Which part of the target does the binder cover? It is a patch built from helices and the loops beside them, with greasy side chains at its center and charged ones around them. The target is a transcription antitermination regulator from Mycobacterium, and the binder is a nanobody that reaches it with its three CDR loops. The structures and binding outcomes discussed here are plausible, but all are computed predictions, not measurements.

Target sequence: MTQAHGYRPGEHRSRREIDLAIGVLMGVRRCSAQEALEVLVEAMRASGVGLGGVSRSLLSVISGDVEPTAACAAVAHWNAVLGLPSGRGC

Starting nanobody: QVQLVESGGGLVQAGGSLRLSCAASGSIDIILIMGWYRQAPGKQRELVATIDLSGRIDYADSVKGRFTISRDNAKNTVYLQMNSLKPEDTAVYYCRHLFLQDGGDIDYWGQGTQVTVSS

Predicted complex (target, then binder):
């Protein structure tokens, strides 16, 4: 038997996406988790988008599947900071 | 639980100085942003100053050159040195910290401290 993972108390979509974004930045920048978090907070301040939003936007930019949303400032931030070509849709 | 403990408010003459302190205690994971906001009667709460985990500081234009934010990371304490106070600085000043915890990012606010600047 495996654990019944259909119910997951404490599943927090915002925290999960933040942790994924940290991992991505650690890989891309070859930096520590603390340094990756600093990059996310700077993105938050520079774009005016909350921490969850900048995290989701990073994941979208890296995957190449940018969603049409009110997160255009965050997408623009990541494209500029990471030197990535503009994705779809802003 | 996290508690924010504020001190340093009071009554001061115009041109005077006050120093506010806000200490965070309790089960603290990661502090992302520390800062001060204020609210005058009949007005919306406004940002005064923030300092983030990398040490980047932002000030409201109305306080630049007069107010200085600083922190002591060992004590999880943020300070606001307020110089050259004006009657328009009269407000309730709130300490605000943004934390990253297991449930995501969470704001904590202090109870507020009154600063009154008389002419």
């Amino acid at each position: 038997m495996t654990q019944a993972h259909g119910y997951r108390p404490g599943e927090h979509r915002s925290r999960r996406e933040i942790d994924l974004a940290i991992g991505v930045l650690m890989g891309v920048r070859r930096c520590s988790a603390q340094e990756a978090l600093e990059v996310l907070v700077e993105a938050m301040r520079a774009s005016g988008v909350g921490l969850g939003g900048v995290s989701r936007s990073l994941l979208s930019v890296i995957s190449g599947d940018v969603e049409p949303t009110a997160a255009c400032a965050a997408v623009a931030h990541w494209n500029a900071v990471l030197g990535l070509p503009s994705g779809r849709g802003c | 639980q996290v508690q924010l403990v504020e001190s340093g408010g009071g009554l001061v003459q115009a041109g005077g100085s006050l120093r506010l302190s806000c200490a965070a205690s309790g089960s603290i994971d990661i502090i992302l942003i520390m800062g001060w906001y204020r609210q005058a009667p009949g007005k919306q709460r406004e940002l005064v100053a923030t300092i983030d985990l990398s040490g980047r500081i932002d000030y409201a234009d109305s306080v630049k050159g007069r107010f200085t934010i600083s922190r002591d990371n060992a004590k999880n304490t943020v300070y606001l040195q307020m110089n050259s106070l004006k009657p328009e600085d009269t407000a309730v000043y709130y300490c605000r910290h943004l934390f990253l915890q297991d449930g995501g990012d969470i704001d904590y606010w202090g109870q507020g401290t009154q600063v009154t600047v008389s002419s």

What holds the starting model together? In CDR1, the binder's I30, L32 and I33 lie over the target's L37 and V41. In CDR2, L53 covers L37, E38 and V41, while D52 and D58 form salt bridges with the target's R45, and R56 forms one with E42. In CDR3, L98 meets M44, L100 sits among R15, I18 and L37, and D105 touches L51. This design is the first parent sequence; a mutation replaces it only by scoring above it.

## Round 1: L98, L100, D102 and G103

What happens when four CDR3 mutations arrive together, L98→V, L100→Y, D102→G and G103→L? The variant scores far below the parent sequence, which stays. L98 had covered M44, and L100 had filled the space between R15, I18 and L37. The new model gives no reliable placement, so the replacement contacts can't be read. Losing greasy bulk at 98 may contribute, but no single mutation can be blamed.

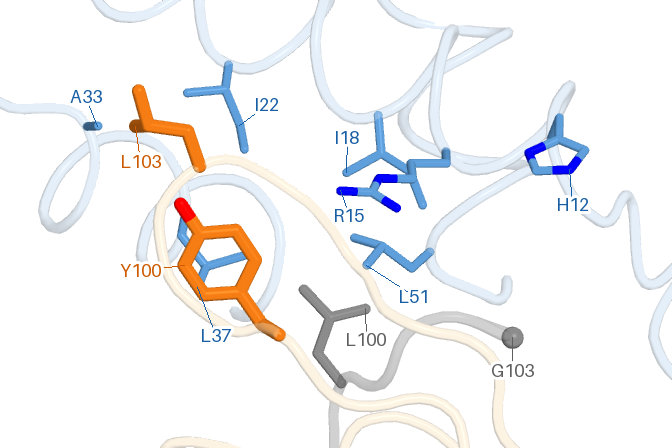
L100→Y and G103→L, with the old side chain in gray, the new one in orange and target residues including R15, I18 and L37 in blue. Here and below, any dashes link polar atoms that lie close in one sampled model; a bond that most other predictions lack is treated as absent in the text.

## Round 2: D105

Does one extra carbon matter in CDR3, with D105→E? The variant scores above the parent sequence and is expected to enhance affinity, so E105 is carried forward. D105 only touched the target's L51. E105 keeps that contact, and its side chain also hydrogen-bonds to the backbone of L51 and G52. The longer acid probably gains from this added reach.

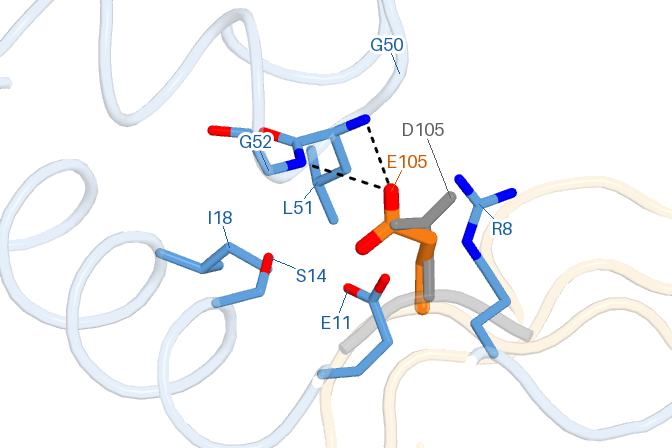
D105→E beside the target's L51 and G52.

## Round 3: I33, L100, G103 and G104

Can CDR1 and CDR3 change at once, with I33→M, L100→V, G103→H and G104→I? This combination falls far below the parent sequence, and nothing is kept. I33 had rested on V41 and L100 on R15, I18 and L37, while the two glycines made only marginal contact. The variant's position on the target is uncertain. V100 is smaller than leucine and may fill the space less well, but the four effects can't be separated.

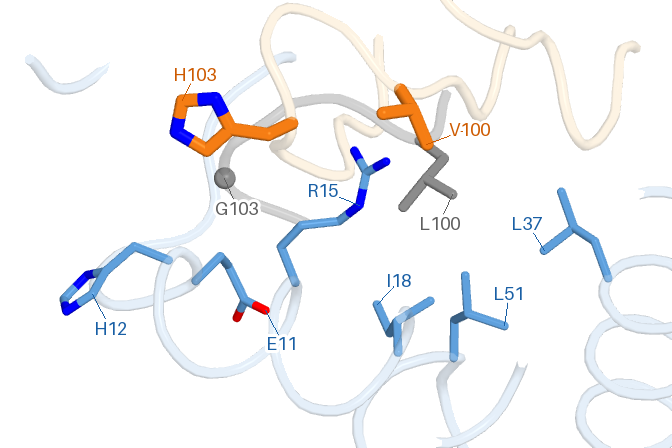
L100→V and G103→H near the target's H12, R15, I18 and L37.

## Round 4: E105

L51 is greasy, so what does a greasy partner do, with E105→L? It scores far below the parent sequence, and E105 stays. The glutamate's side chain had bonded to the backbone of L51 and G52 while also lying against L51. Leucine can't form those hydrogen bonds, which is a likely part of the loss, though the model offers no trustworthy pose to confirm it.

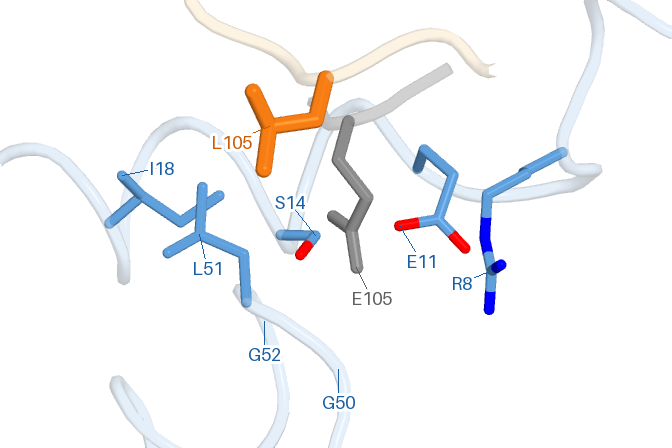
E105→L near the target's I18, L51 and G52.

## Round 5: D58

Would a longer acid also suit CDR2, with D58→E? The variant scores level with the parent sequence, so D58 stays. Both acids form a salt bridge with the target's R45. E58 adds some contact along R45, and the neighboring R56 settles against E42. The charge pairing is already present with aspartate, which may be why the extra length changes so little.

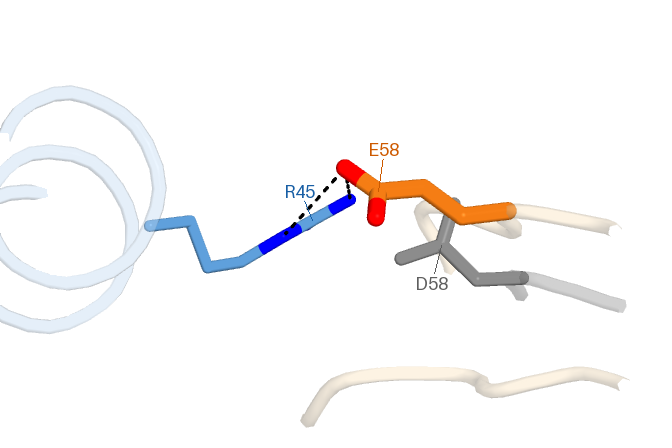
D58→E beside the target's R45.

## Round 6: R56

What if a charged CDR2 residue becomes aromatic, with R56→Y? The variant scores above the parent sequence, and Y56 is carried forward. R56 had a salt bridge with E42 but also sat close to R45, a like charge. Y56 gives up the salt bridge and still rests on R45. Removing the repulsion between two arginines plausibly outweighs the lost pairing.

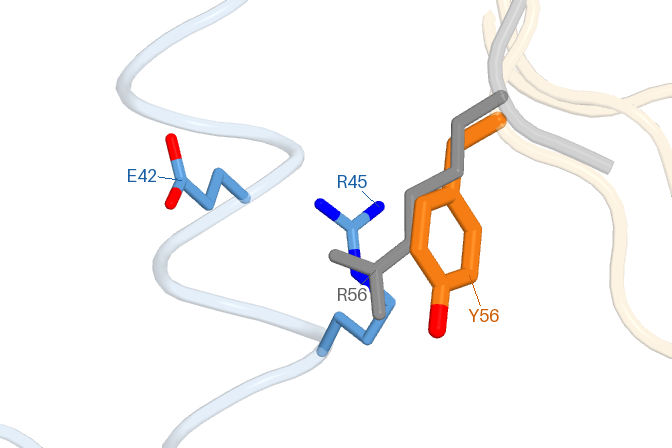
R56→Y between the target's E42 and R45.

## Round 7: E105 again

If an aromatic residue is tried at the CDR3 position too, with E105→Y, what follows? The variant scores far below the parent sequence, and E105 remains. The old side chain held the backbone of L51 and G52 and touched L51. What Y105 does instead is unclear, because the model can't settle on a placement. Losing the acid is a possible cause: neutral leucine fell just as far behind here.

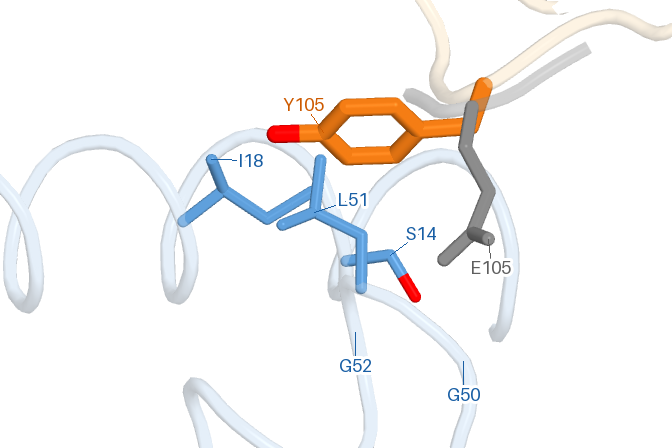
E105→Y near the target's I18, L51 and G52.

## Round 8: E105, shortened

And if the acid stays but shrinks back, with E105→D? The variant scores about the same as the parent sequence, and E105 is retained. D105 still touches L51 but loses the side-chain hydrogen bonds to the backbone of L51 and G52. Those bonds therefore seem to matter less than round 2 suggested, now that Y56 is in place. Keeping an acid may count for more than its length.

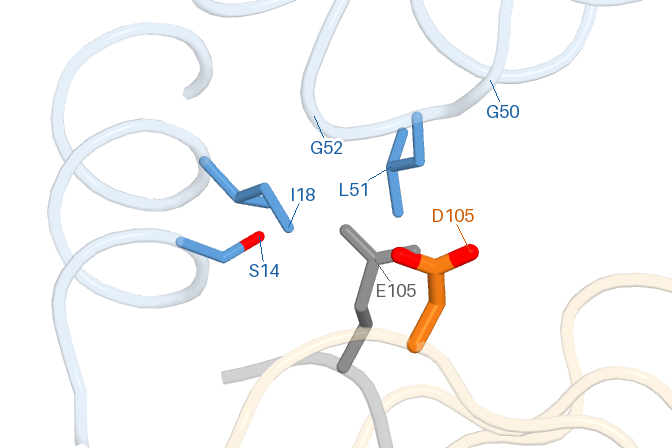
E105→D near the target's L51 and G52.

## Round 9: Y56

Does CDR2 need the ring, or just something polar, with Y56→N? The variant scores far below the parent sequence, so Y56 stays. The tyrosine had lain on R45, whereas N56 has only slight contact with E42 and R45. D58 regains a salt bridge with R45, but D52 now sits near E42, a like charge. The small side chain probably can't replace the ring's broad surface.

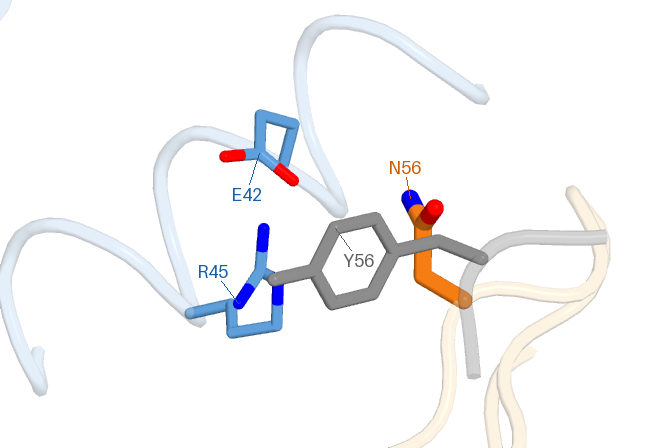
Y56→N beside the target's E42 and R45.

## Round 10: G103

What does a small polar side chain do in CDR3, with G103→N? It ranks alongside the parent sequence, and G103 stays. The glycine was only marginally in contact with E11 and R15; N103 is much the same and reaches the edge of H12. L100 also gains contact with L51. So little changes at 103 itself that a flat result seems reasonable.

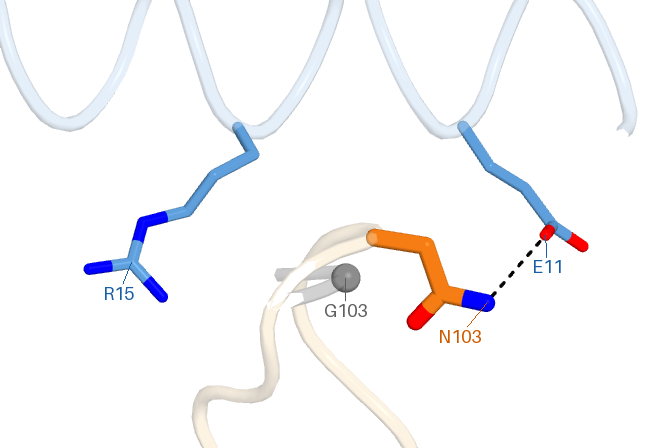
G103→N near the target's E11 and R15.

## Round 11: L100

What happens when the central CDR3 leucine changes alone, with L100→P? The variant scores far below the parent sequence, which is kept. L100 had nestled among R15, I18 and L37. The model has no dependable pose for P100. Proline is smaller and also restricts the backbone, so either the contact or the loop's shape may suffer.

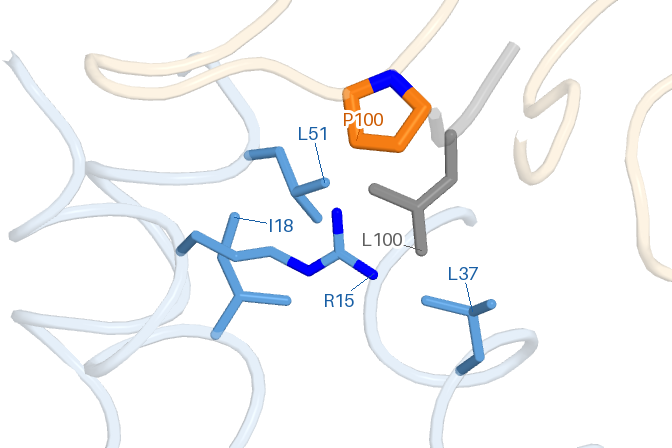
L100→P near the target's R15, I18, L37 and L51.

## Round 12: D52, L53, L100 and G103

Can CDR2 and CDR3 be refitted together, with D52→T, L53→I, L100→F and G103→L? The set scores far below the parent sequence, and none of it is adopted. D52 had paired with R45 and touched V41; L53 had covered L37, E38 and V41; L100 had held its usual place. T52 can't form a salt bridge, a probable cost, but the model's unsettled pose leaves the shares of blame unknown.

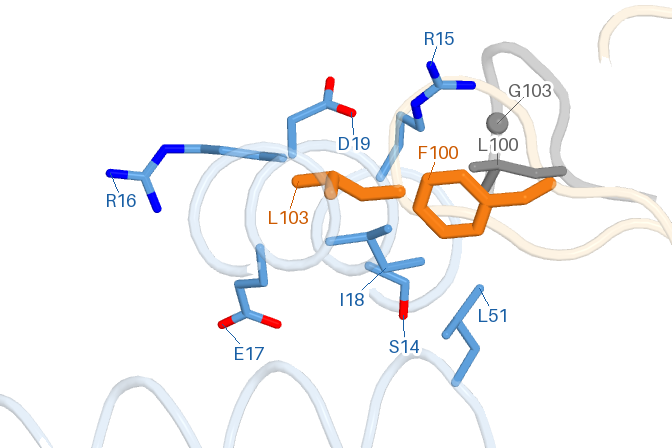
L100→F and G103→L near the target's S14, R15, I18 and L51.

## Round 13: D52

What if the acid at 52 is kept and lengthened, with D52→E? The variant scores above the parent sequence and is expected to enhance affinity, so E52 is carried forward. D52 already touched V41 and formed a salt bridge with R45. E52 keeps both and also lies along R45, although L53 loses its contact with V41. The added contact with the arginine may explain the gain.

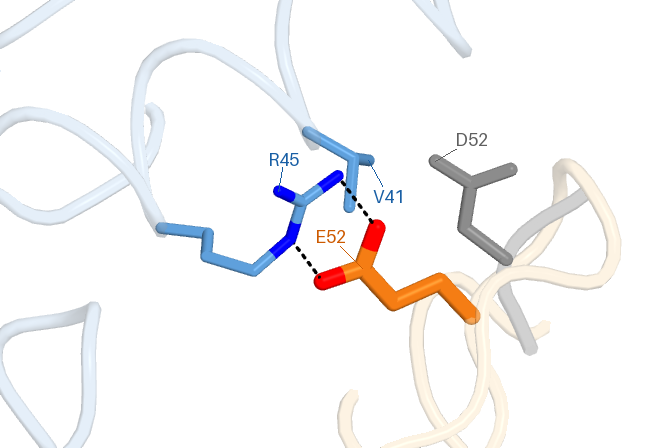
D52→E beside the target's V41 and R45.

## Round 14: I106

Can a CDR3 residue with no lasting contact be given one, with I106→Y? The variant scores below the parent sequence, and I106 stays. Y106 finds only a slight contact with the target's Y7. Meanwhile, E105 loses its hydrogen bond to the backbone of G52. That loss may contribute, but round 8 showed that losing such bonds need not be costly.

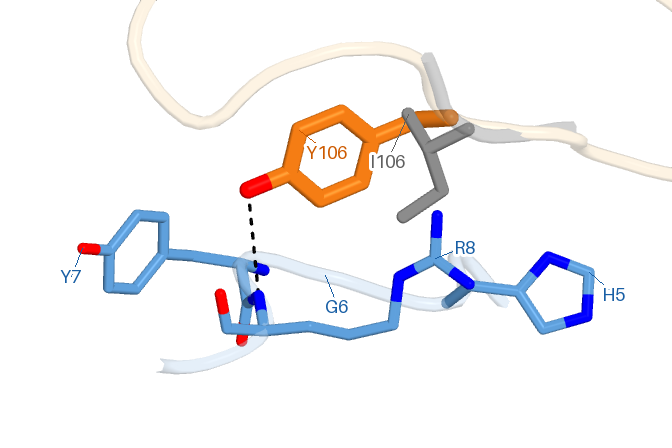
I106→Y near the target's H5, Y7 and R8.

## Round 15: L53, S54, Y56 and I106

Do larger rings help CDR2, with L53→F, S54→H and Y56→W, plus I106→S in CDR3? Together they score far below the parent sequence, which is unchanged. Yet F53 still covers L37 and E38 and adds V41, H54 keeps E38 and adds V41, and W56 stays on R45. S106, like I106, has no stable contact. The binder moves on the target, but the listed contacts don't explain so large a drop.

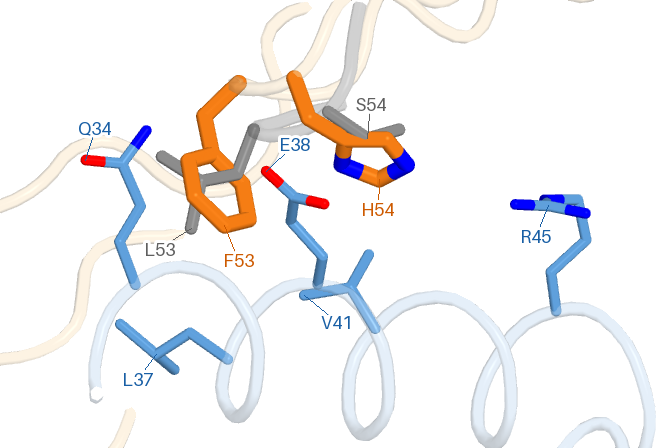
L53→F and S54→H near the target's L37, E38 and V41.

## Round 16: Q101, G103, E105 and I106

What if CDR3 changes at four places, with Q101→R, G103→D, E105→Y and I106→Y? The combination scores above the parent sequence, and all four mutations are carried forward. R101 keeps the backbone hydrogen bond to R15. D103 stays at the margin, near H12, R13 and S14. Y105 trades E105's bonds for a backbone-to-backbone one with R13 and spreads over R13, S14, I18 and L51, while Y106 has no stable contact. The binder also shifts: L32 gains L51, L53 loses L37 and L100 loses I18. Tyrosine's larger surface may help in this new setting, but the credit belongs to the group.

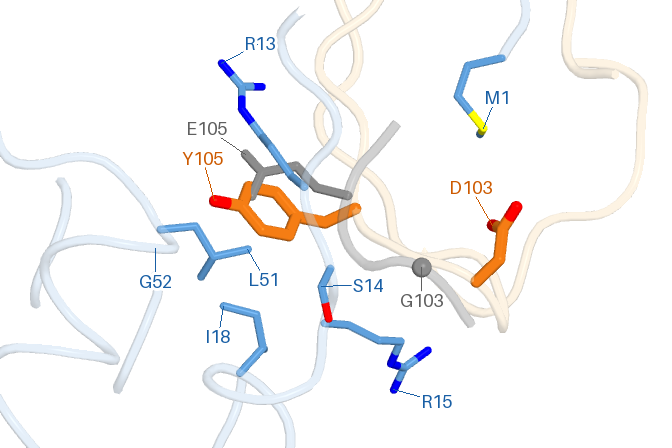
G103→D and E105→Y near the target's R13, S14, I18 and L51.

## Round 17: Y106

Is the new tyrosine at 106 replaceable, with Y106→L? The variant scores far below the parent sequence, so Y106 stays. Oddly, Y106 had no stable contact, while L106 gains one with H12. But the binder shifts again, and L32 loses L51 while L53 loses Q34. Those losses may matter more than the single gain, though why this residue moves the binder isn't clear.

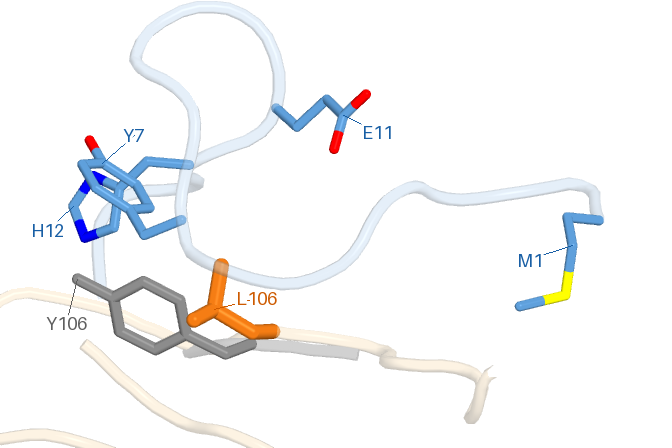
Y106→L near the target's M1, Y7 and H12.

## Round 18: I33, L100, R101 and G104

Can similar residues be exchanged across CDR1 and CDR3, with I33→Y, L100→I, R101→K and G104→L? The variant scores far below the parent sequence, which stands. I33 had met V41, L100 had met R15 and L37, and R101's backbone had bonded to R15; G104 was only nearby. The model can't place the variant securely. Larger side chains at 33 and 104 may crowd the interface, but nothing here isolates them.

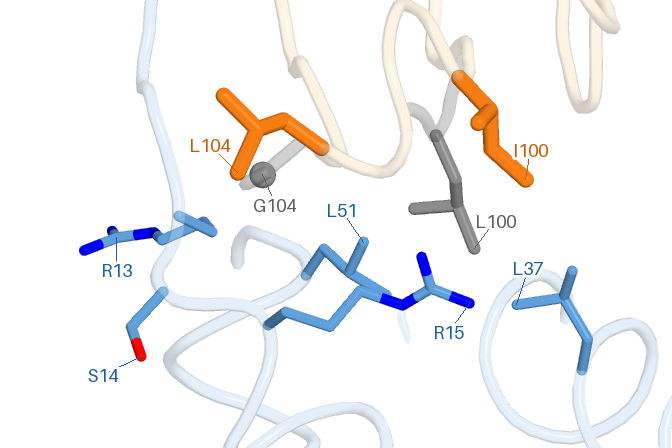
L100→I and G104→L near the target's R15, L37 and L51.

## What this target wants

Which sequence is left standing? The best design is the parent sequence from round 16, and it is predicted to score far above the starting nanobody.

Final nanobody: QVQLVESGGGLVQAGGSLRLSCAASGSIDIILIMGWYRQAPGKQRELVATIELSGYIDYADSVKGRFTISRDNAKNTVYLQMNSLKPEDTAVYYCRHLFLRDDGYYDYWGQGTQVTVSS

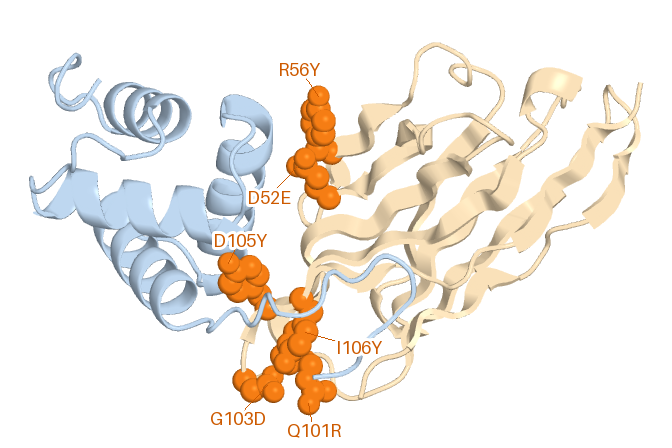
The whole final complex, with the target in pale blue, the binder in pale orange and the side chains that differ from the start as orange spheres.

What do the predictions favor? First, a greasy core: I30, L32 and I33 in CDR1, and L98 and L100 in CDR3, against the target's L37, V41, M44 and L51. Leucine at 100 looks hard to replace. Proline fails there alone, while tyrosine, valine, phenylalanine and isoleucine fail only in groups, so their own effects remain uncertain.

Second, the target's R45 favors an acid at 52, with glutamate ahead of aspartate, and a broad aromatic ring at 56. Tyrosine beats arginine there, asparagine falls far behind, and tryptophan is untested alone.

Third, position 105 depends on its surroundings. An acid suits the earlier loop, where leucine and tyrosine alone fail. Tyrosine succeeds only alongside R101, D103 and Y106, so these four are best treated as a set. Within that set, changing Y106 to leucine is costly.

What should be avoided? The predictions caution against shrinking the ring at 56 and against disturbing L100. Bulky greasy residues at 103 and 104 appear only in failing groups, which makes them suspects, not proven faults.